# Substitutions in a minibinder against MT1950

The target is the Macro domain of uncharacterized protein MT1950 from Mycobacterium tuberculosis.

Target sequence: WWRRSNTTRGASPRPPSTCRGDNVSMIELEVHQADVTKLELDAITNAANTRLRHAGGVAAAIARAGGPELQRESTEKAPIGLGEAVETTAGDMPARYVIHAATMELGGPTSGEIITAATAATLRKADELGCRSLALVAFGTGVGGFPLDDAARLMVGAVRRHRPGSLQRVVFAVHG

Starting binder sequence: QFQFTLEDVDLDDPFNIMLHITRVINEYFRELGLPLDFEVYEKDGKFHLKVGDTIYRVIYNKETGIWTLIPESEVESQ

Modelled complex:
Amino acid sequence: WWRRSNTTRGASPRPPSTCRGDNVSMIELEVHQADVTKLELDAITNAANTRLRHAGGVAAAIARAGGPELQRESTEKAPIGLGEAVETTAGDMPARYVIHAATMELGGPTSGEIITAATAATLRKADELGCRSLALVAFGTGVGGFPLDDAARLMVGAVRRHRPGSLQRVVFAVHG
Amino acid sequence: QFQFTLEDVDLDDPFNIMLHITRVINEYFRELGLPLDFEVYEKDGKFHLKVGDTIYRVIYNKETGIWTLIPESEVESQ
């Protein structure tokens, strides 16, 4: 496959055309090596805990870059359940929103099921907010220690299964 | 031209390819002291690396297993 089923050559190994494109996501996927807090996208994602206490890793970077209003909004919406996502404003960052996805309890483990659910919830929230672009951060790979390739596979799988509303572009942001 | 190989990549998964390209470019840029700010994407079945305003094609040779970065202008120099 491809991220996109539409090829310029219609190569001869293509499967029967009658089943092509059914439920295929139209969302463009790319990888961006960058500081997620600097991205000019409609939304960026925070790898959050259920308490929305942004004390480590990418969460701490987002809280610092967003400023005190982002933290106040987070505190007002806490707690959320594992695999759920809520938005705040992005504060001082160029994005419009931060979508906080709860991939772990405070200091607790995560799992592939939680990563998949949190990704799906993030995508639904982005559509609800009318976002055309979204940065995903790798869930579970920092404090949780989940292997990056495995997290990416699960998250990309969730993007592929998502029926897009407004979303057209998802950036997988890699820091480091 | 910069050339490289990808270890443990799933060549049937374009996103896995892009993730592995990103890792190699990250290491290369670190060695050269370049800013770690770039995009890897696929367009029309072709992989690209964008660094600032400059676009490179990321081209695979199936016979050798080697990937090559070529400035997009050199690929379309006709």

All structures and binding outcomes here are computed predictions, and none comes from an assay.

## F38->A

Q: What does F38->A, in the binder's first strand, do to the starting design?

A: Predicted affinity falls. F38 forms a backbone hydrogen bond with target Q33 and also packs against it. Alanine keeps the bond but loses the packing, which probably explains the drop. The pose shifts, and new contacts from the binder's helix to target D149 and Q33 do not compensate. The starting design remains the incumbent.

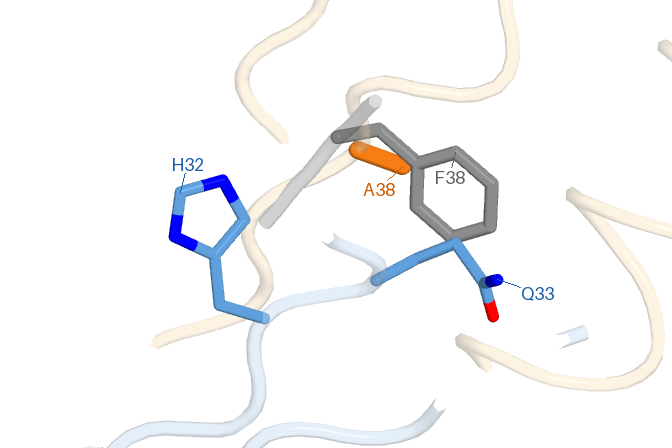
F38->A near target H32 and Q33, with the old side chain gray, the new one orange and target residues blue. Each close-up shows one of several predicted models, with close polar atoms joined by dashes; some don't hold up in repeat predictions, and the text doesn't count them.

## D12->T

Q: How does the binder respond to D12->T in a loop?

A: Predicted binding is about the same, and the mutant is set aside. Neither side chain holds a steady target contact. In the shifted pose, binder D13 gains a salt bridge with target R160 and binder Y41 meets target E30, while binder F15 leaves target L29.

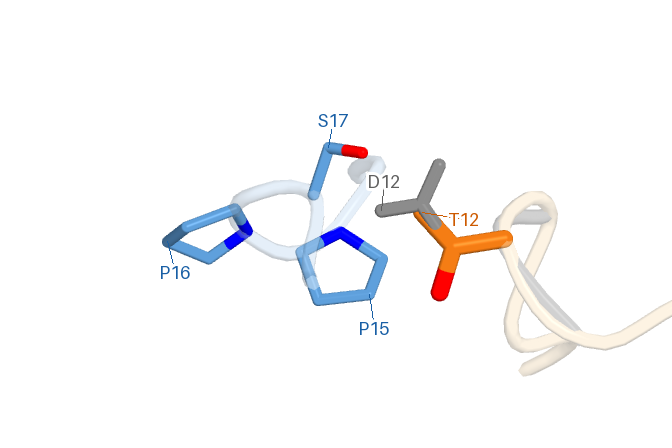
D12->T near target P15, P16 and S17, with the old binder laid onto the new pose.

## E39->A + K43->R

Q: What follows from E39->A + K43->R, both in the first strand?

A: Predicted affinity rises sharply, and this mutant becomes the incumbent. Binder E39 rests on target H32 but sits close to target E30, another negative charge. Alanine keeps the H32 contact without that charge, and the pose shifts. Binder R43 only grazes target E28, where lysine had no steady contact. Relief of repulsion is the likeliest explanation, although neither substitution is tested alone.

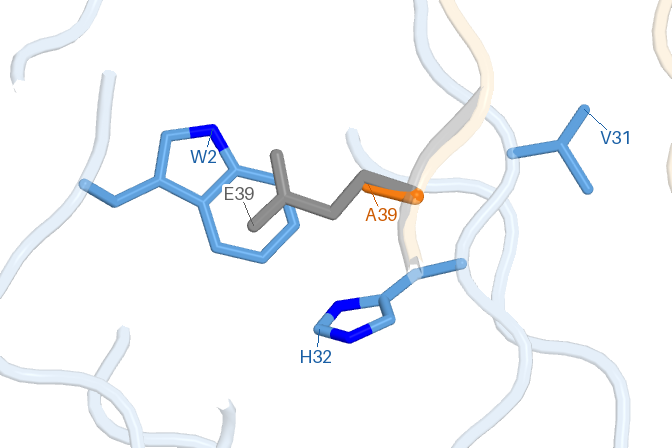
E39->A near target W2, V31 and H32, with the old binder laid onto the new pose.

## M18->R + R43->E

Q: How does M18->R + R43->E, in the first helix and first strand, compare?

A: It is far inferior by the score and is dropped. Binder M18 lightly touches target L29 and V31, whereas arginine, in a shifted pose, hydrogen-bonds to the L29 backbone and packs against V31. Binder E43 loses the faint contact with target E28. A charge beside hydrophobic residues, or an acid near E28, may cost more than the new contacts return, but the effects cannot be separated.

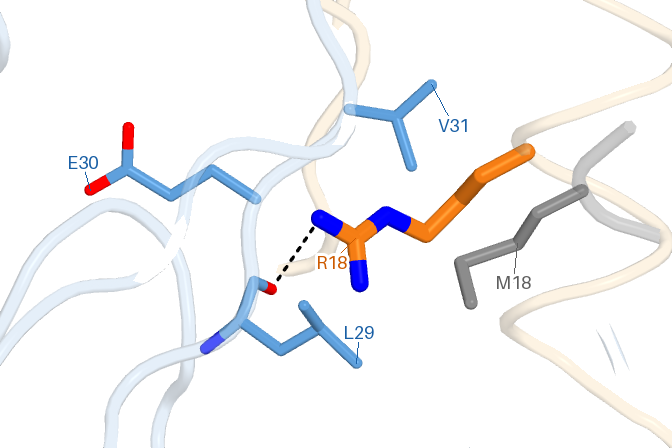
M18->R beside target L29, E30 and V31.

## F15->K + K50->Y

Q: What happens with F15->K + K50->Y, in the first helix and second strand?

A: The pair is predicted to diminish binding greatly, so the incumbent stays. Binder F15 sits against the hydrophobic target residues L29, V31, V156 and F172, while binder K50 has no lasting contact. The mutant cannot be placed reliably on the target, so its contacts are unknown. Putting charged lysine in place of the ring is the probable cause, though tyrosine may contribute.

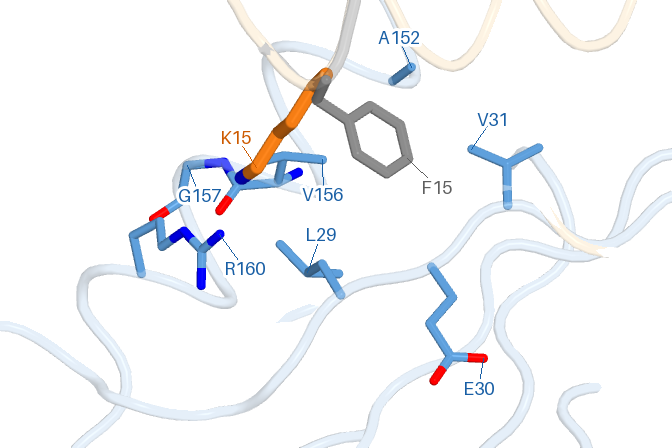
F15->K laid onto the earlier pose, near target residues including L29, V31 and V156.

## T54->D

Q: Does T54->D in the third strand make a difference?

A: Predicted affinity holds level, and the substitution is not kept. Neither threonine nor aspartate engages the target. The pose moves and binder H20 gains a hydrogen bond to target D149, without evident benefit.

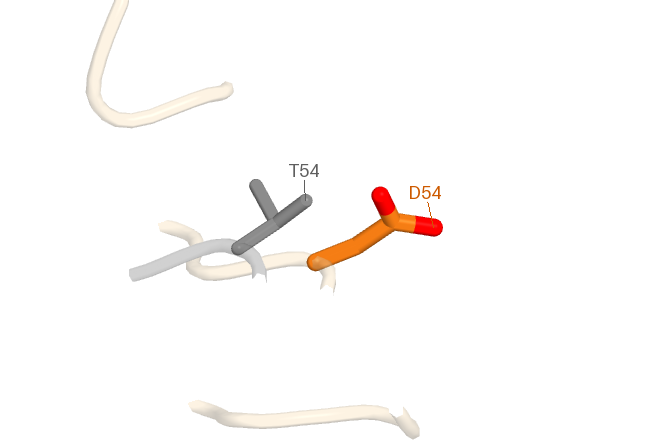
T54->D, with no target residue close enough to draw.

## P35->D

Q: What is the effect of P35->D, in the loop before the first strand?

A: It is expected to help, and the mutant takes over as incumbent. Neither residue contacts the target steadily. As the pose shifts, binder D37 settles against target A34 and binder N26 loses its hydrogen bond to target Q33. These contacts do not clearly explain the gain; removing proline's backbone constraint may let the loop adjust.

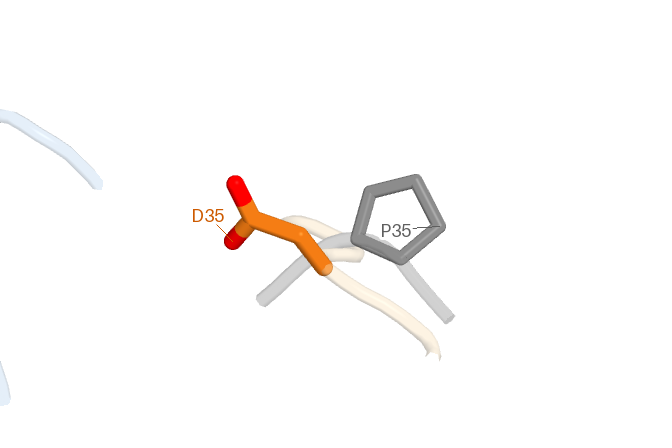
P35->D, with the old binder laid onto the new pose and no target residue near enough to draw.

## E42->W + K46->D

Q: How does E42->W + K46->D, in the first and second strands, fare?

A: It is about even by the score, so the incumbent stands. Binder W42 packs against target W2, which glutamate did not, and binder F47 meets W2 as well. Binder position 46 stays out of contact. The added aromatic packing brings no net predicted gain in this pairing.

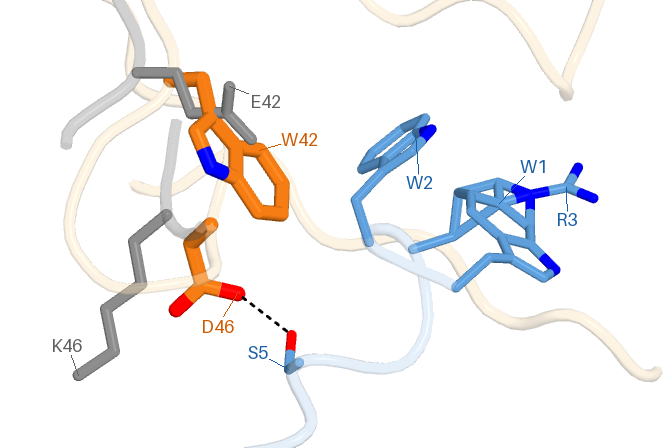
E42->W + K46->D with target W1, W2, R3 and S5.

## D12->N + V58->A

Q: What comes of D12->N + V58->A, in a loop and the third strand?

A: Expected binding scarcely changes, and neither substitution is retained. Both positions lack steady target contacts before and after. The pose shifts and binder F15 slips off target L29, as it did with D12->T, suggesting that this particular contact is dispensable.

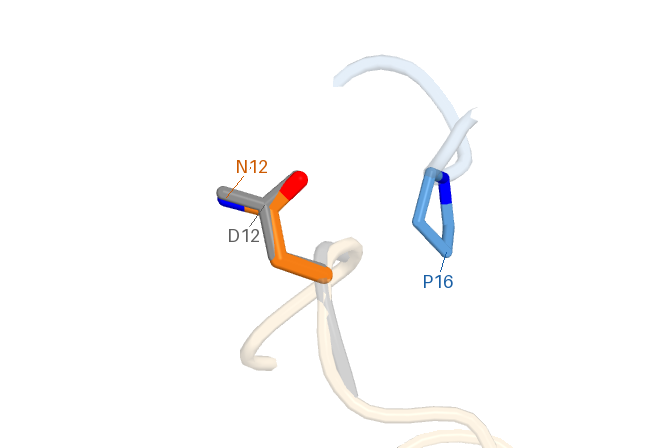
D12->N near target P16, with the old binder laid onto the new pose.

## D10->E + G45->K

Q: Do the loop substitutions D10->E + G45->K alter the prediction?

A: Predicted affinity stays much the same, and the incumbent is kept. Binder D10 only brushes target R153, and glutamate gives up that touch. Neither glycine nor lysine at binder position 45 holds on to the target, so the interface changes little.

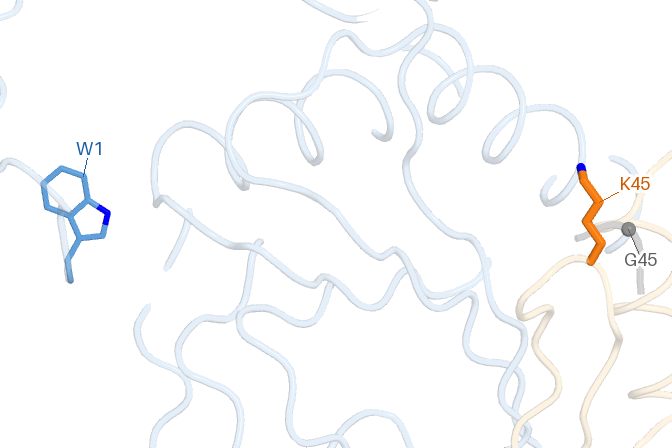
G45->K near target W1.

## Y60->W + K62->H

Q: What does Y60->W + K62->H, in the third strand and the following loop, do?

A: It is expected neither to help nor to hurt, and is not carried forward. The original residues have no steady target contact. In a shifted pose, binder W60 lies against target S12, P15 and P16, and binder H62 skims S12. Rings often stack well on proline, but these new contacts yield no clear advantage.

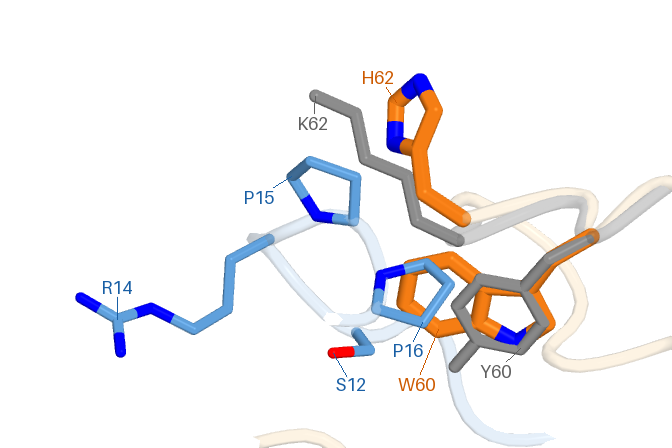
Y60->W + K62->H near target S12, R14, P15 and P16, with the old binder laid onto the new pose.

## Y28->R

Q: How does Y28->R in the first helix compare with the incumbent?

A: The two are roughly tied by the score, and tyrosine stays. Although the pose shifts, neither side chain makes a lasting target contact, which may be why the added charge is tolerated.

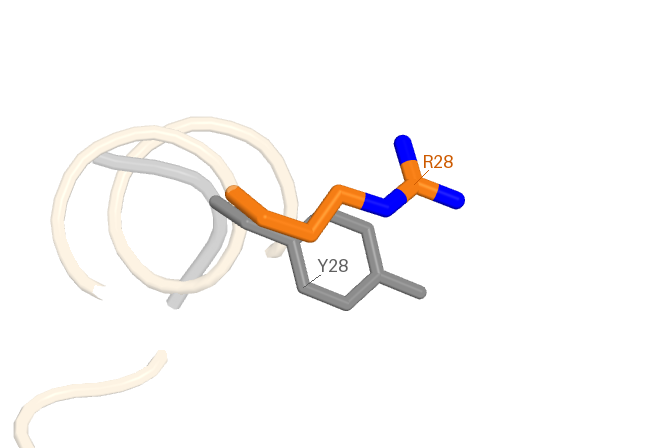
Y28->R, with no target residue within drawing range.

## N16->M + K50->L

Q: What results from N16->M + K50->L, in the first helix and second strand?

A: The pair is predicted to boost binding, giving a new incumbent. Binder N16 hardly reaches target R153, whereas methionine packs along both D149 and R153. Binder K50 has no steady contact, but leucine nestles against target P13, R14 and P15. The pose shifts too, bringing binder Y28 and F29 onto target W2 and giving binder H20 a hydrogen bond to target D149.

Nonpolar side chains plausibly suit the proline rings and the carbon stems of the charged residues, and removing lysine may ease repulsion near target R14. Neither substitution can be credited alone.

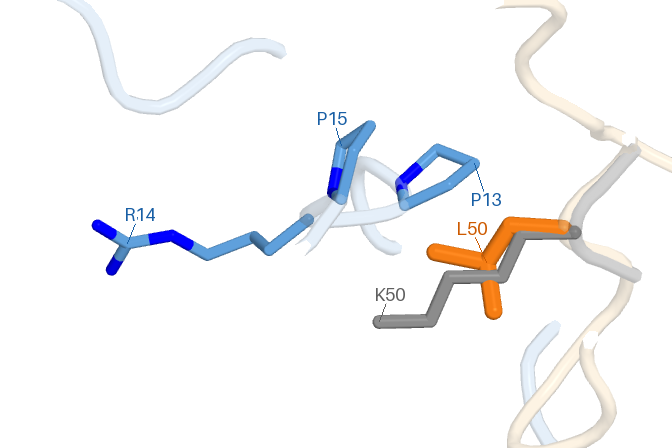
K50->L beside target P13, R14 and P15, with the old binder laid onto the new pose.

## Y28->V + D37->Q

Q: Where does Y28->V + D37->Q, in the first helix and the loop after it, leave the design?

A: Predicted affinity is essentially unchanged, so the incumbent remains. Binder V28 touches target W2 as tyrosine does. Binder Q37 keeps aspartate's packing on target A34 and adds hydrogen bonds to the backbone of target G10 and D35, while binder Y56 gains one to target W2. Such bonds may merely replace bonds to water.

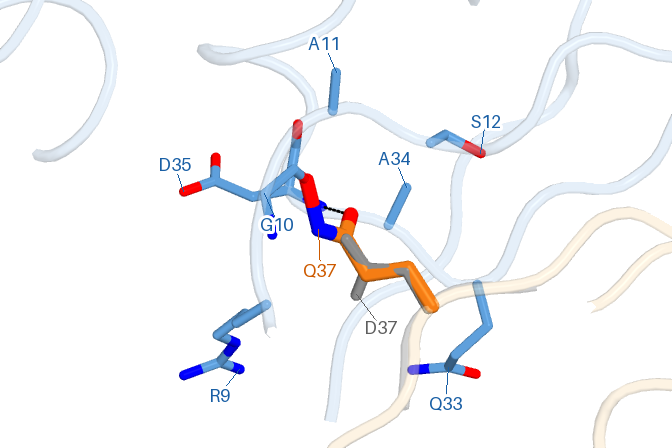
D37->Q among target residues including G10, A34 and D35.

## D35->E

Q: What does lengthening a binder loop side chain with D35->E do?

A: The mutant is comparable by the score and is not adopted. In the incumbent's current pose, binder D35 packs against target R9 and forms a salt bridge with it. Glutamate makes only glancing contact, but binder D37 picks up a salt bridge to R9, perhaps compensating. Binder L69 and P71 lose their packing on target W1.

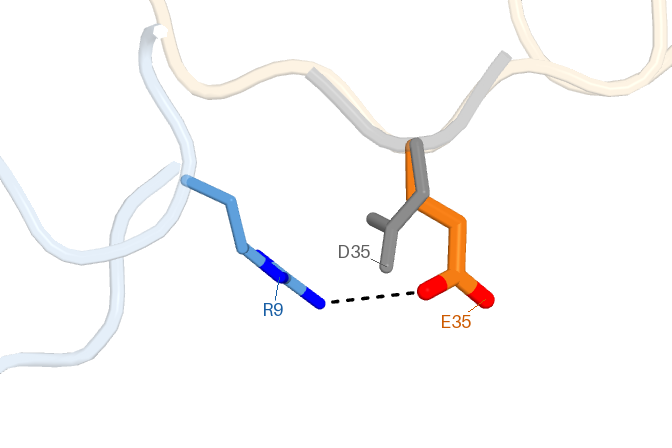
D35->E beside target R9.

## The overall best and what the target favors

The best design carries E39->A + K43->R + P35->D + N16->M + K50->L. It is far superior to the start by the score, and its interface is modelled with confidence.

Final binder sequence: QFQFTLEDVDLDDPFMIMLHITRVINEYFRELGLDLDFAVYERDGKFHLLVGDTIYRVIYNKETGIWTLIPESEVESQ

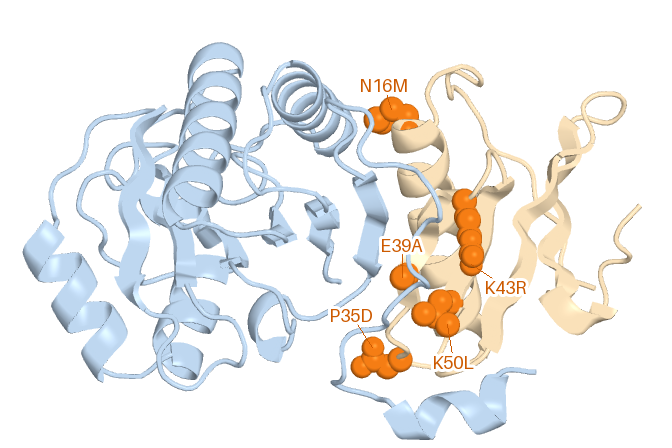
The final complex, with the target pale blue, the binder pale orange and side chains that differ from the start as orange spheres.

The predictions favor a binder strand that pairs with the target's, through backbone hydrogen bonds from binder F38 and V40 to target Q33 and V31. Along it, they prefer phenylalanine to alanine at position 38 and, apparently, a small uncharged residue at 39, near target E30.

On the binder's helix, the favored design sets hydrophobic F15 and L19, together with T22, against the patch formed by target V31, V156 and F172. Binder H20 and R23 offer polar partners to target D149, with nonpolar M16 alongside. Binder A39, Y41, L50 and I55 cover the target's proline-rich loop from P13 to P16. Aromatic and aliphatic binder residues, including F29, Y56 and L69, gather around target W1 and W2, and an acidic loop residue meets target R9.

The predictions argue against trimming binder F38 and, on the evidence of paired substitutions, against charges at binder positions 15 and 18 or acids near target E28 and E30. Extra tryptophans and hydrogen bonds around the interface bring no clear predicted gain in the combinations tried.